The starting design was a 120-residue nanobody against a sporulation protein from Bacillaceae.

Target sequence: MWKEFLSSIGFGSAKVETVIAKEVYKPGDTIKGVVKIHGGNTEQTINKITLSLYTSLEETRDDSDFSFIDEECRHVELGNIGTIHPGEQRSIPIQIPLSANHPITKGNLKTFLRTSLGIPQAVNTTSEDEIIIS

Starting nanobody: QVQLQESGGGLVQAGGSLRLSCAASGSISRIQYMGWYRQAPGKEREQVAGIDSDGNKFYADSVKGRFTISRDNDTVYLQMNSLKPEDTAVYYCAALLPDEDDPDWYYYYWGQGTQVTVSS

Folding the sequences together gives this model.
């Protein structure tokens, strides 16, 4: 009950990271990595894992203000994850194809990979990694 | 819906061979990638072999020279030779396909798995 409430707001919930073999890719490459899930304090069911590859462009506005324009370039979804037990570690190899036209990392334009766990009745757990496109 | 069905698993003595197959069916668009993964009890799932839409093949170091992946349309095969007890695992087929409506969205589909047991 108390642990379930804390998990519903993110405390002690399962965590996710994506480990990639290299951080530098060319447009048209396929990113190969491993999604690692670390069980939290309670048993949780994971509906899906979402991998969002997006670009983020920092723009200067009104002389000193900044804004970010984010655009999703790839969305990869994994189902059939099932239940993660407390303290369990699970690894799922993945691939993410890059567009041949994916923008080069330059100046204020960056590429990120965001990994999210879809957990019913809880705040989704995410992690984020920069990927250099050159 | 896309469905993956593995077959060809079973019990074999060390040094023997098995051929796994995985057929994709249903609402199949262009398959970007198909691969074989395995998971032994208490261990992490690992990629065994994969083949992408361009025909590029990938193998785990532990199976190079013993396993061969091939693909014929929507069916992928894994020829497993010189099998060892450490190859004992549930073998899963996976496929990565783009969404029918949104070409930037991709989905992984997994089979239910087929048991391979290698006795010494």
């Amino acid at each position: 009950m108390w642990k379930e409430f804390l998990s519903s707001i993110g405390f002690g919930s399962a965590k996710v990271e994506t480990v990639i073999a290299k951080e530098v890719y060319k447009p048209g490459d396929t990113i190969k990595g491993v999604v690692k899930i670390h069980g939290g304090n309670t048993e949780q069911t994971i509906n899906k894992i979402t991998l969002s590859l997006y670009t983020s462009l920092e723009e200067t506005r009104d002389d000193s203000d900044f804004s970010f324009i984010d655009e999703e370039c790839r969305h990869v979804e994994l189902g059939n994850i099932g239940t993660i037990h407390p303290g369990e570690q699970r690894s799922i190899p993945i691939q993410i194809p890059l567009s041949a036209n994916h923008p080069i990392t330059k100046g204020n334009l960056k590429t990120f990979l965001r990994t999210s766990l879809g957990i019913p009745q809880a705040v989704n757990t995410t992690s984020e990694d920069e990927i250099i496109i050159s | 819906q896309v469905q993956l069905q593995e077959s060809g698993g079973g019990l074999v003595q060390a040094g023997g061979s098995l051929r796994l197959s995985c057929a994709a069916s249903g609402s199949i668009s262009r398959i970007q990638y198909m691969g074989w993964y395995r998971q032994a009890p208490g261990k992490e799932r690992e990629q065994v072999a994969g083949i992408d839409s361009d025909g590029n093949k990938f193998y785990a170091d532990s199976v190079k020279g013993r396993f061969t992946i091939s693909r014929d349309n929507d069916t992928v095969y894994l020829q497993m030779n010189s099998l060892k007890p450490e190859d004992t695992a549930v073998y899963y087929c996976a496929a990565l396909l783009p969404d029918e409506d949104d070409p930037d969205w991709y989905y992984y589909y997994w089979g239910q798995g087929t048991q391979v047991t290698v006795s010494s």

Structures and outcomes here were all computed, so each verdict reflects a predicted interface rather than a measured affinity. Numbering is sequential along each chain, without an antibody scheme.

The nanobody's CDR3 lay alongside a target strand, with Asp104, Tyr106 and Tyr108 making backbone hydrogen bonds to target His75 and Glu77. Asp104 also formed a salt bridge with target Arg74, and Tyr108 covered target Val76, Leu78 and Ile94. CDR1 met target Gln95 and Pro97, while framework residues rested against target Ser91, Ile92 and Pro93. This design was the first baseline.

## Y33F and Y106F

After Y33F and Y106F, the binder showed a predicted gain in affinity, and this mutant became the baseline. Each mutation removed a hydroxyl and kept the ring. Phe33 in CDR1 still touched target Gln95, while Phe106 kept its backbone bonds and its contacts with target Arg74 and Pro97 but lost Val76. These contacts did not explain the gain.

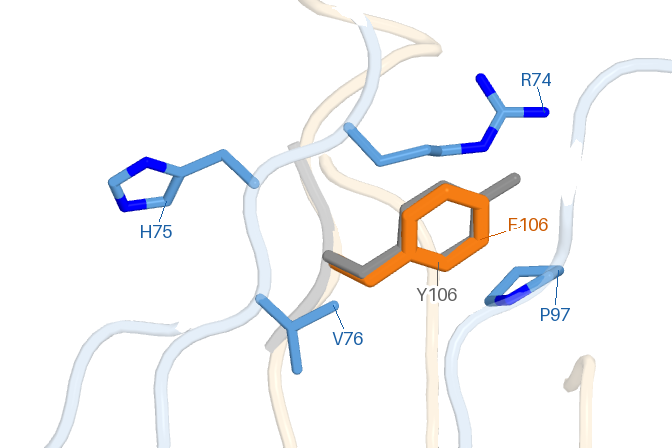
Y106F is shown with the old side chain in gray, the new one in orange, and target Arg74, His75, Val76 and Pro97 in blue. Each close-up shows one of several predicted models, with close polar atoms joined by dashes; the discussion ignores those that don't recur across predictions.

## W105V and F106N

Engineered into the baseline, W105V and F106N greatly loosened predicted binding and were dropped. Trp105 had rested on target His75, and Phe106 on target Arg74 and Pro97. The mutant could not be placed reliably, perhaps because two smaller side chains left the paired strand poorly supported.

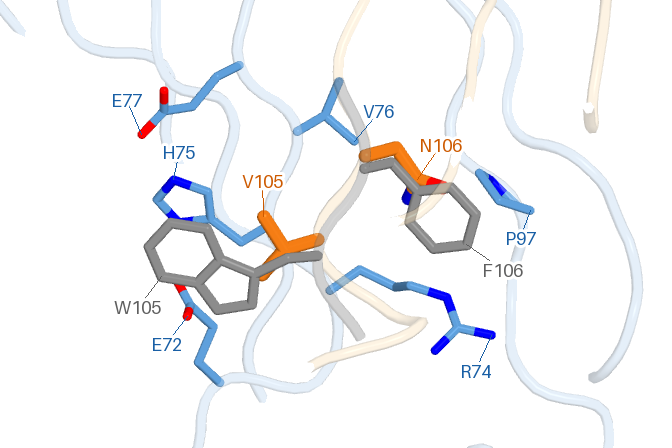
F106N and W105V are overlaid on the baseline pose near target Arg74, His75 and Pro97.

## F33L and Y107P

What F33L and Y107P did to modelled binding was weaken it sharply, so the baseline stood. Phe33 had contacted target Gln95 and Tyr107 target Glu77, but no dependable pose emerged for the mutant. Proline restricts the backbone and may have distorted the strand between binder positions 106 and 108, although its effect was not isolated.

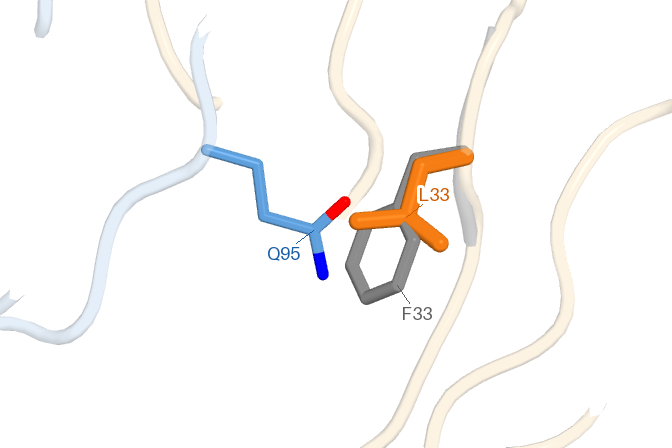
F33L is overlaid on the baseline pose beside target Gln95.

## W105K

By the model's reckoning, the W105K mutant was a weaker binder than the baseline, which stayed in place. Trp105 had lain against target His75, whereas Lys105 met target Glu77 in a different binding pose. Bringing a positive side chain to that acidic residue was apparently not enough to help in this background.

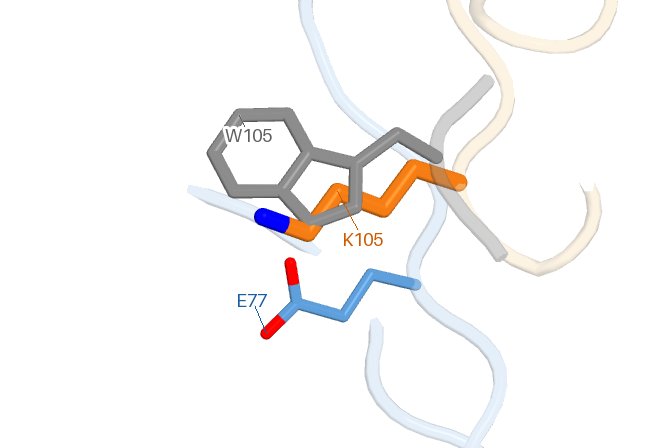
W105K is shown near target Glu77, with the old binder overlaid on the new pose.

## W105Y, F106E and Y108W

For W105Y, F106E and Y108W, the predicted call was much reduced binding, and none was kept. The original rings had covered target His75, Pro97 and the patch around Leu78, and the mutant's placement was uncertain. A charge at 106 or extra bulk at 108 could have disrupted that fit.

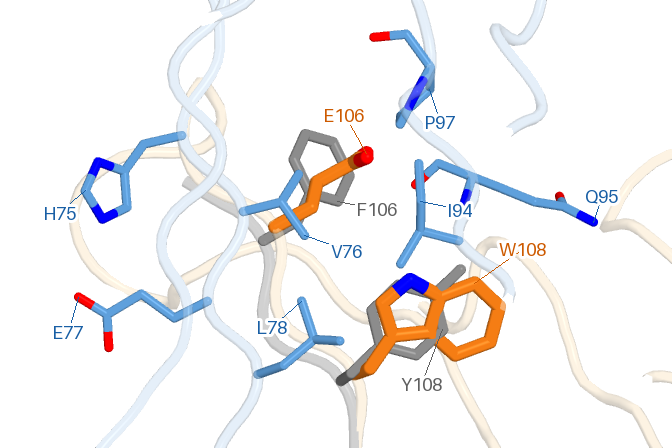
Y108W and F106E are overlaid on the baseline pose near target Val76, Leu78, Ile94 and Pro97.

## D104A, F106M and Y108R

After D104A, F106M and Y108R, the binder showed a large predicted loss in affinity, leaving the baseline unchanged. No convincing pose was found. The mutations removed the acid paired with target Arg74, replaced the ring on target Pro97, and put a charge where Tyr108 had met hydrophobic side chains. Any of these could have contributed.

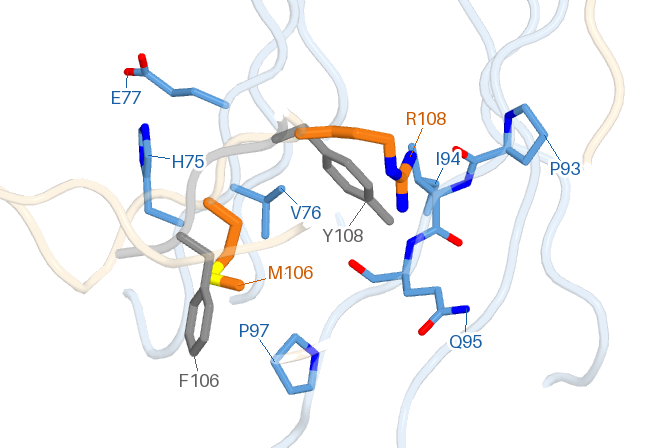
Y108R and F106M are overlaid on the baseline pose near target Val76, Ile94 and Pro97.

## R30S, F58D and W105K

Built into the baseline, R30S, F58D and W105K tightened predicted binding, and all were carried forward. Binder position 30 made no lasting contact before or after. In CDR2, Phe58 had only grazed target Lys32, whereas Asp58 formed a salt bridge with it, a plausible but unisolated source of the gain. Lys105 rested on target His75 as tryptophan had. Since W105K alone had done worse, its companions evidently mattered.

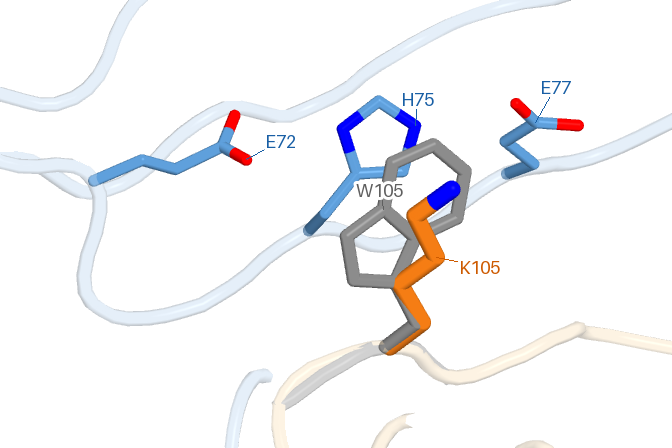
W105K is shown with target Glu72, His75 and Glu77.

## L96Q and F106V

The computed effect of L96Q and F106V was to weaken binding severely, and both were discarded. Leu96 and Phe106 in CDR3 had both leaned on target Pro97, and the mutant lacked a trustworthy pose. A polar glutamine and a short valine probably covered that nonpolar ring less well.

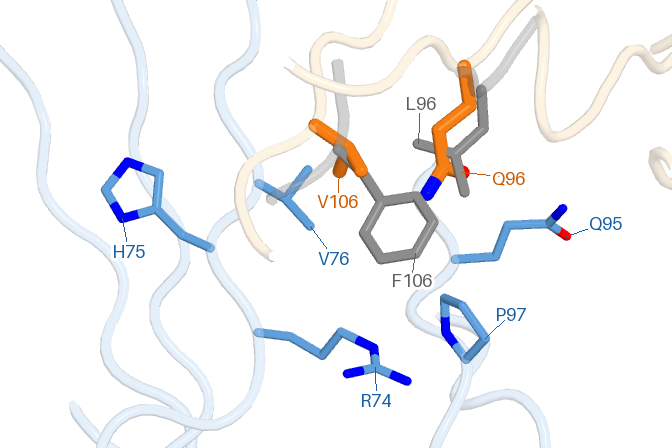
F106V and L96Q are shown with target Arg74, Gln95 and Pro97.

## P98E

By the model's reckoning, the P98E mutant was a stronger binder, and it became the baseline. Neither proline nor glutamate at this CDR3 position made steady contact with the target. Elsewhere, Lys105 gained a salt bridge to target Glu77 and Phe106 reached target Val76. The benefit may have been indirect, with the loop settling differently once freed of a proline.

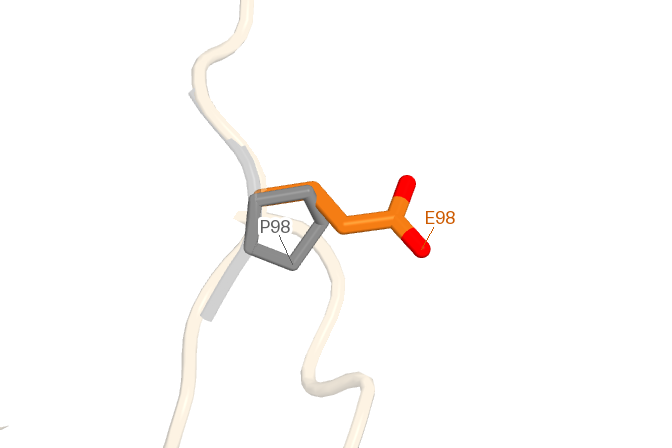
P98E is shown with no target residue close enough to draw.

## P103I, F106Y and Y107F

With P103I, F106Y and Y107F, the prediction was greatly reduced binding, so the baseline was retained. Ile103 lost proline's faint contact with target Arg74, Tyr106 kept its backbone bonds but left target Val76, and Phe107 stayed on target Glu77. Gln32 also came off target Pro97 and the Lys105 salt bridge disappeared, although framework Tyr37 gained a hydrogen bond to target Gln95. These modest shifts did not fully explain so large a loss.

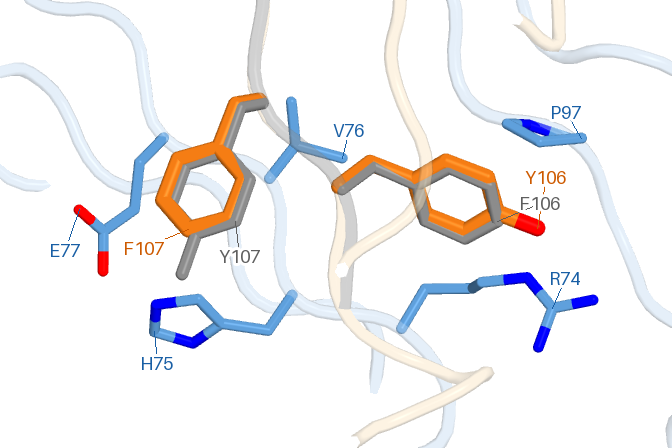
F106Y and Y107F are shown with target Arg74, Val76, Glu77 and Pro97.

## K105E, F106Y and Y107E

After K105E, F106Y and Y107E, predicted affinity fell far below the baseline, and the mutant was set aside. Tyr106 preserved the contacts of phenylalanine. Glu105, however, lost the salt bridge and sat near target Glu72, while Glu107 put an acid beside target Glu77, where a ring had been. Charge repulsion was the likely problem. The binder's Gln32 and Gln47 also lost their respective contacts with target Pro97 and Lys32.

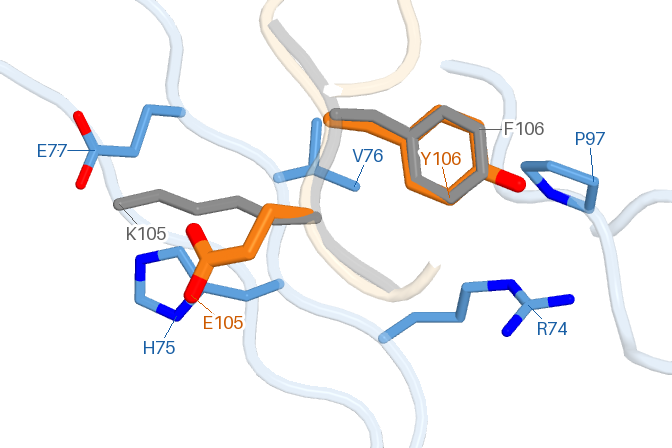
F106Y and K105E are shown with target Arg74, His75, Glu77 and Pro97.

## Y107E and Y108W

Introduced together, Y107E and Y108W loosened modelled binding considerably and were not kept. The pose changed, with Glu107 moving from target Glu77 to Gly79 and Asn80. Trp108 paired its backbone with target Gly79 instead of Glu77, and left the patch around target Leu78 for Arg90 and Ile92. Repulsion and added bulk may have disfavored the original strand alignment.

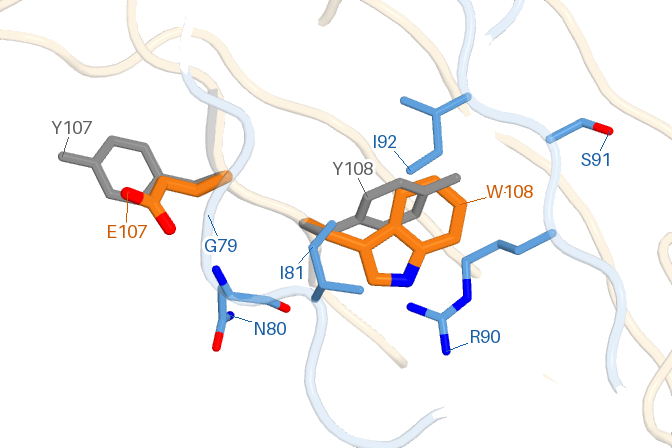
Y108W and Y107E are shown near target Gly79, Asn80, Arg90 and Ile92, with the old binder overlaid on the new pose.

## Y108D

What Y108D did to predicted binding was weaken it drastically, and tyrosine was retained. Tyr108 had touched target Val76, Leu78, Ile94 and Gln95, while the mutant had no reliable pose. A short, charged side chain probably suited this largely nonpolar site poorly, since shedding water from a carboxylate is costly.

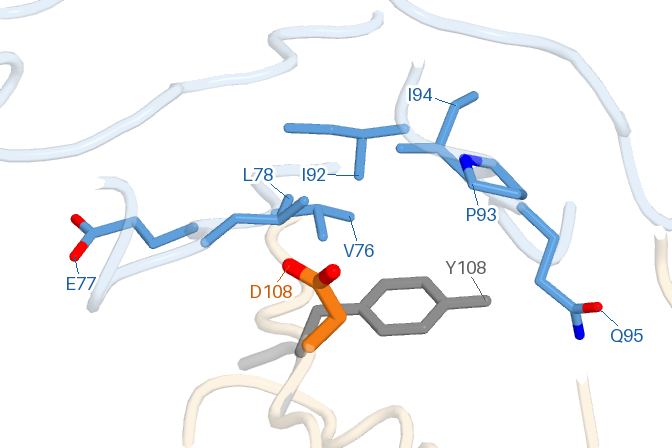
Y108D is overlaid on the baseline pose among target Val76, Leu78, Ile94 and Gln95.

## D104E

In the model's estimation, the D104E mutant was about as good a binder as the baseline, which kept aspartate. Glu104 preserved the contact with target Cys73 and the backbone bond to target His75, but lost the salt bridge to Arg74. This suggested that the bridge was dispensable.

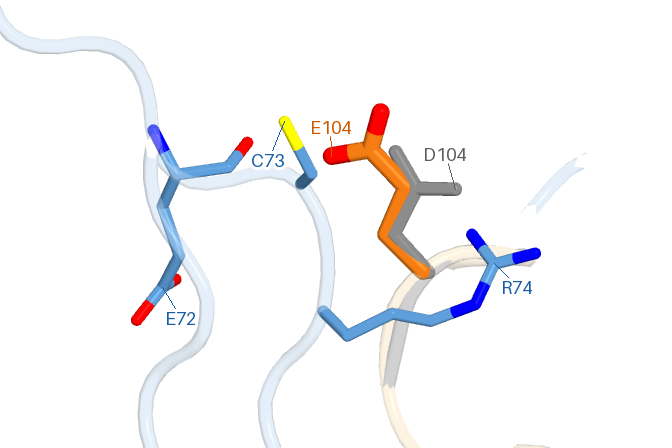
D104E is shown with target Glu72, Cys73 and Arg74.

## P103A

For P103A, the predicted call was essentially unchanged binding, and the baseline stood. Alanine brushed target Arg74 as lightly as proline had. The salt bridge from Lys105 to target Glu77 disappeared at no evident cost, so it too probably contributed little.

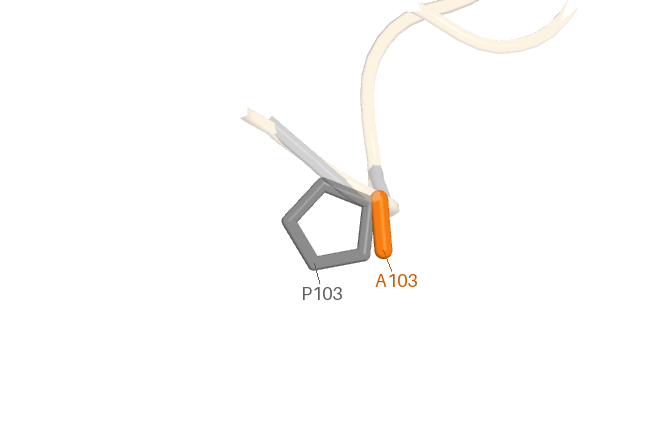
P103A is shown with no target residue near enough to appear.

## F33H, D104Q and F106A

After F33H, D104Q and F106A, the binder showed a steep loss in computed affinity, and none was adopted. His33 and the unchanged Tyr108 gained hydrogen bonds to target Gln95. However, Gln104 and Lys105 lacked the earlier salt bridges, Ala106 no longer reached target Arg74, Val76 or Pro97, and Gln32 also left that proline. The backbone bonds survived, suggesting that strand pairing needed side-chain packing to support it.

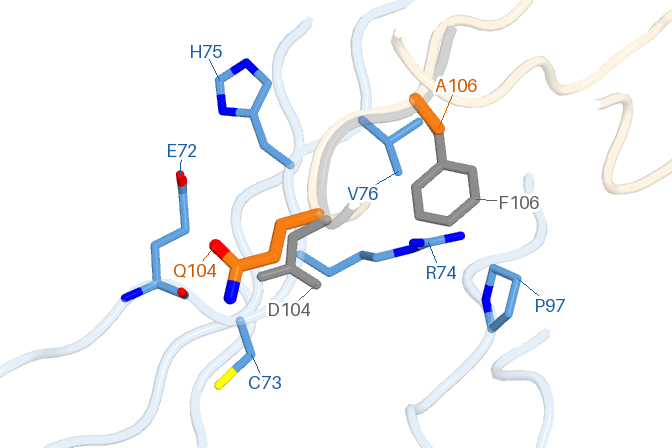
F106A and D104Q are shown with target Cys73, Arg74, Val76 and Pro97.

## Q32Y, D52Y and Y108Q

Engineered into the baseline, Q32Y, D52Y and Y108Q tightened predicted binding, and all were kept. Tyr32 in CDR1 stayed on target Pro97 and added a hydrogen bond to target Thr30. In CDR2, Asp52 had made no steady contact, but Tyr52 hydrogen-bonded to target Gln95, as framework Tyr37 now did.

Gln108 gave up target Val76 and Ile94, retained Leu78 and the backbone bond to Glu77, and hydrogen-bonded to the backbone of target Pro93 and Gln95. Phe106 also left target Val76. The new polar contacts may have outweighed the lost packing, though no single mutation could be credited.

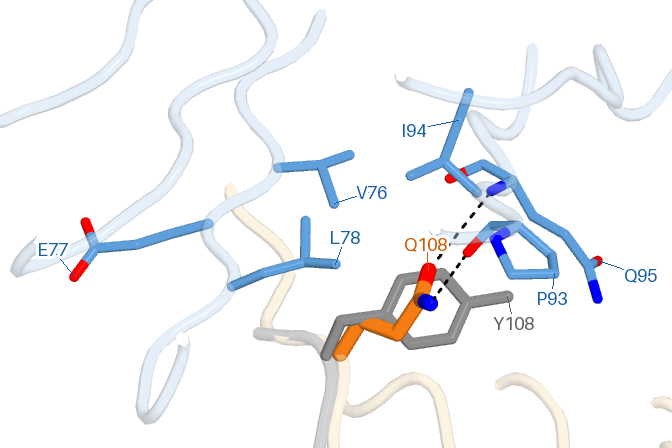
Y108Q is shown with target Glu77, Leu78, Pro93 and Gln95.

## Y32K, Y52R and P103R

The modelled effect of Y32K, Y52R and P103R was to weaken binding, and they were dropped. Lys32 still touched target Pro97 but lost the bond to Thr30. Arg52 gave up target Gln95 and only skimmed Thr30, while Arg103, like proline, hardly met target Arg74. Phe106 regained target Val76, which apparently did not make up for the missing hydrogen bonds.

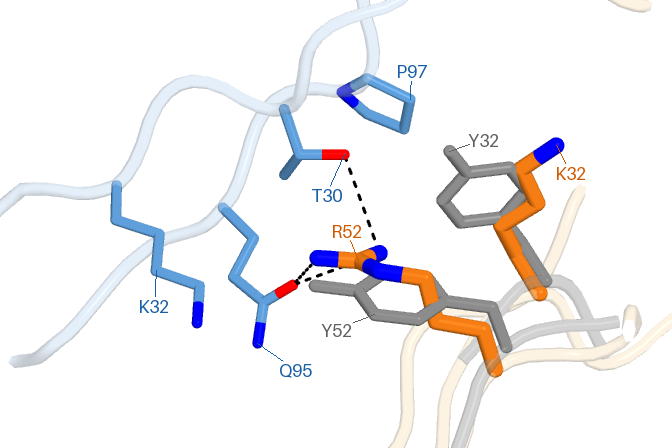
Y52R and Y32K are shown with target Thr30, Lys32, Gln95 and Pro97.

## The resulting design

The best design overall was the Q32Y, D52Y and Y108Q mutant, which also carried R30S, Y33F, F58D, P98E, W105K and Y106F. It was predicted to bind far better than the start, with a confidently modelled interface.

Final sequence: QVQLQESGGGLVQAGGSLRLSCAASGSISSIYFMGWYRQAPGKEREQVAGIYSDGNKDYADSVKGRFTISRDNDTVYLQMNSLKPEDTAVYYCAALLEDEDDPDKFYQYWGQGTQVTVSS

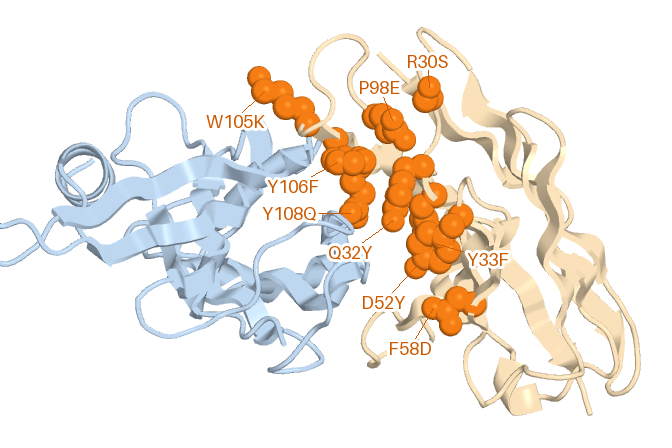
The final complex is shown with the target in pale blue, the binder in pale orange, and side chains that differ from the start as orange spheres.

The predictions favored a CDR3 strand paired through positions 104, 106 and 108 with target His75 and Glu77. Phenylalanine was preferred at 106, against target Arg74 and Pro97, although that position was never changed alone. Position 108 accommodated tyrosine for packing or, alongside other mutations, glutamine for hydrogen bonds to the target backbone. Tyr107 lay on target Glu77, lysine at 105 depended on context, and either acid served at 104.

Around the strand, the favored design placed Tyr32, Phe33 and Tyr52 by target Thr30, Gln95 and Pro97, Leu96 on that same proline, and Asp58 opposite target Lys32. It kept framework contacts along target Ser91 to Pro93, and glutamate at binder position 98 seemed to help indirectly. The predictions argued against aspartate at 108 and, on the evidence of combined mutations, against small or polar residues at 106, tryptophan or arginine at 108, proline within the strand, and acids at 105 or 107 facing target Glu72 and Glu77.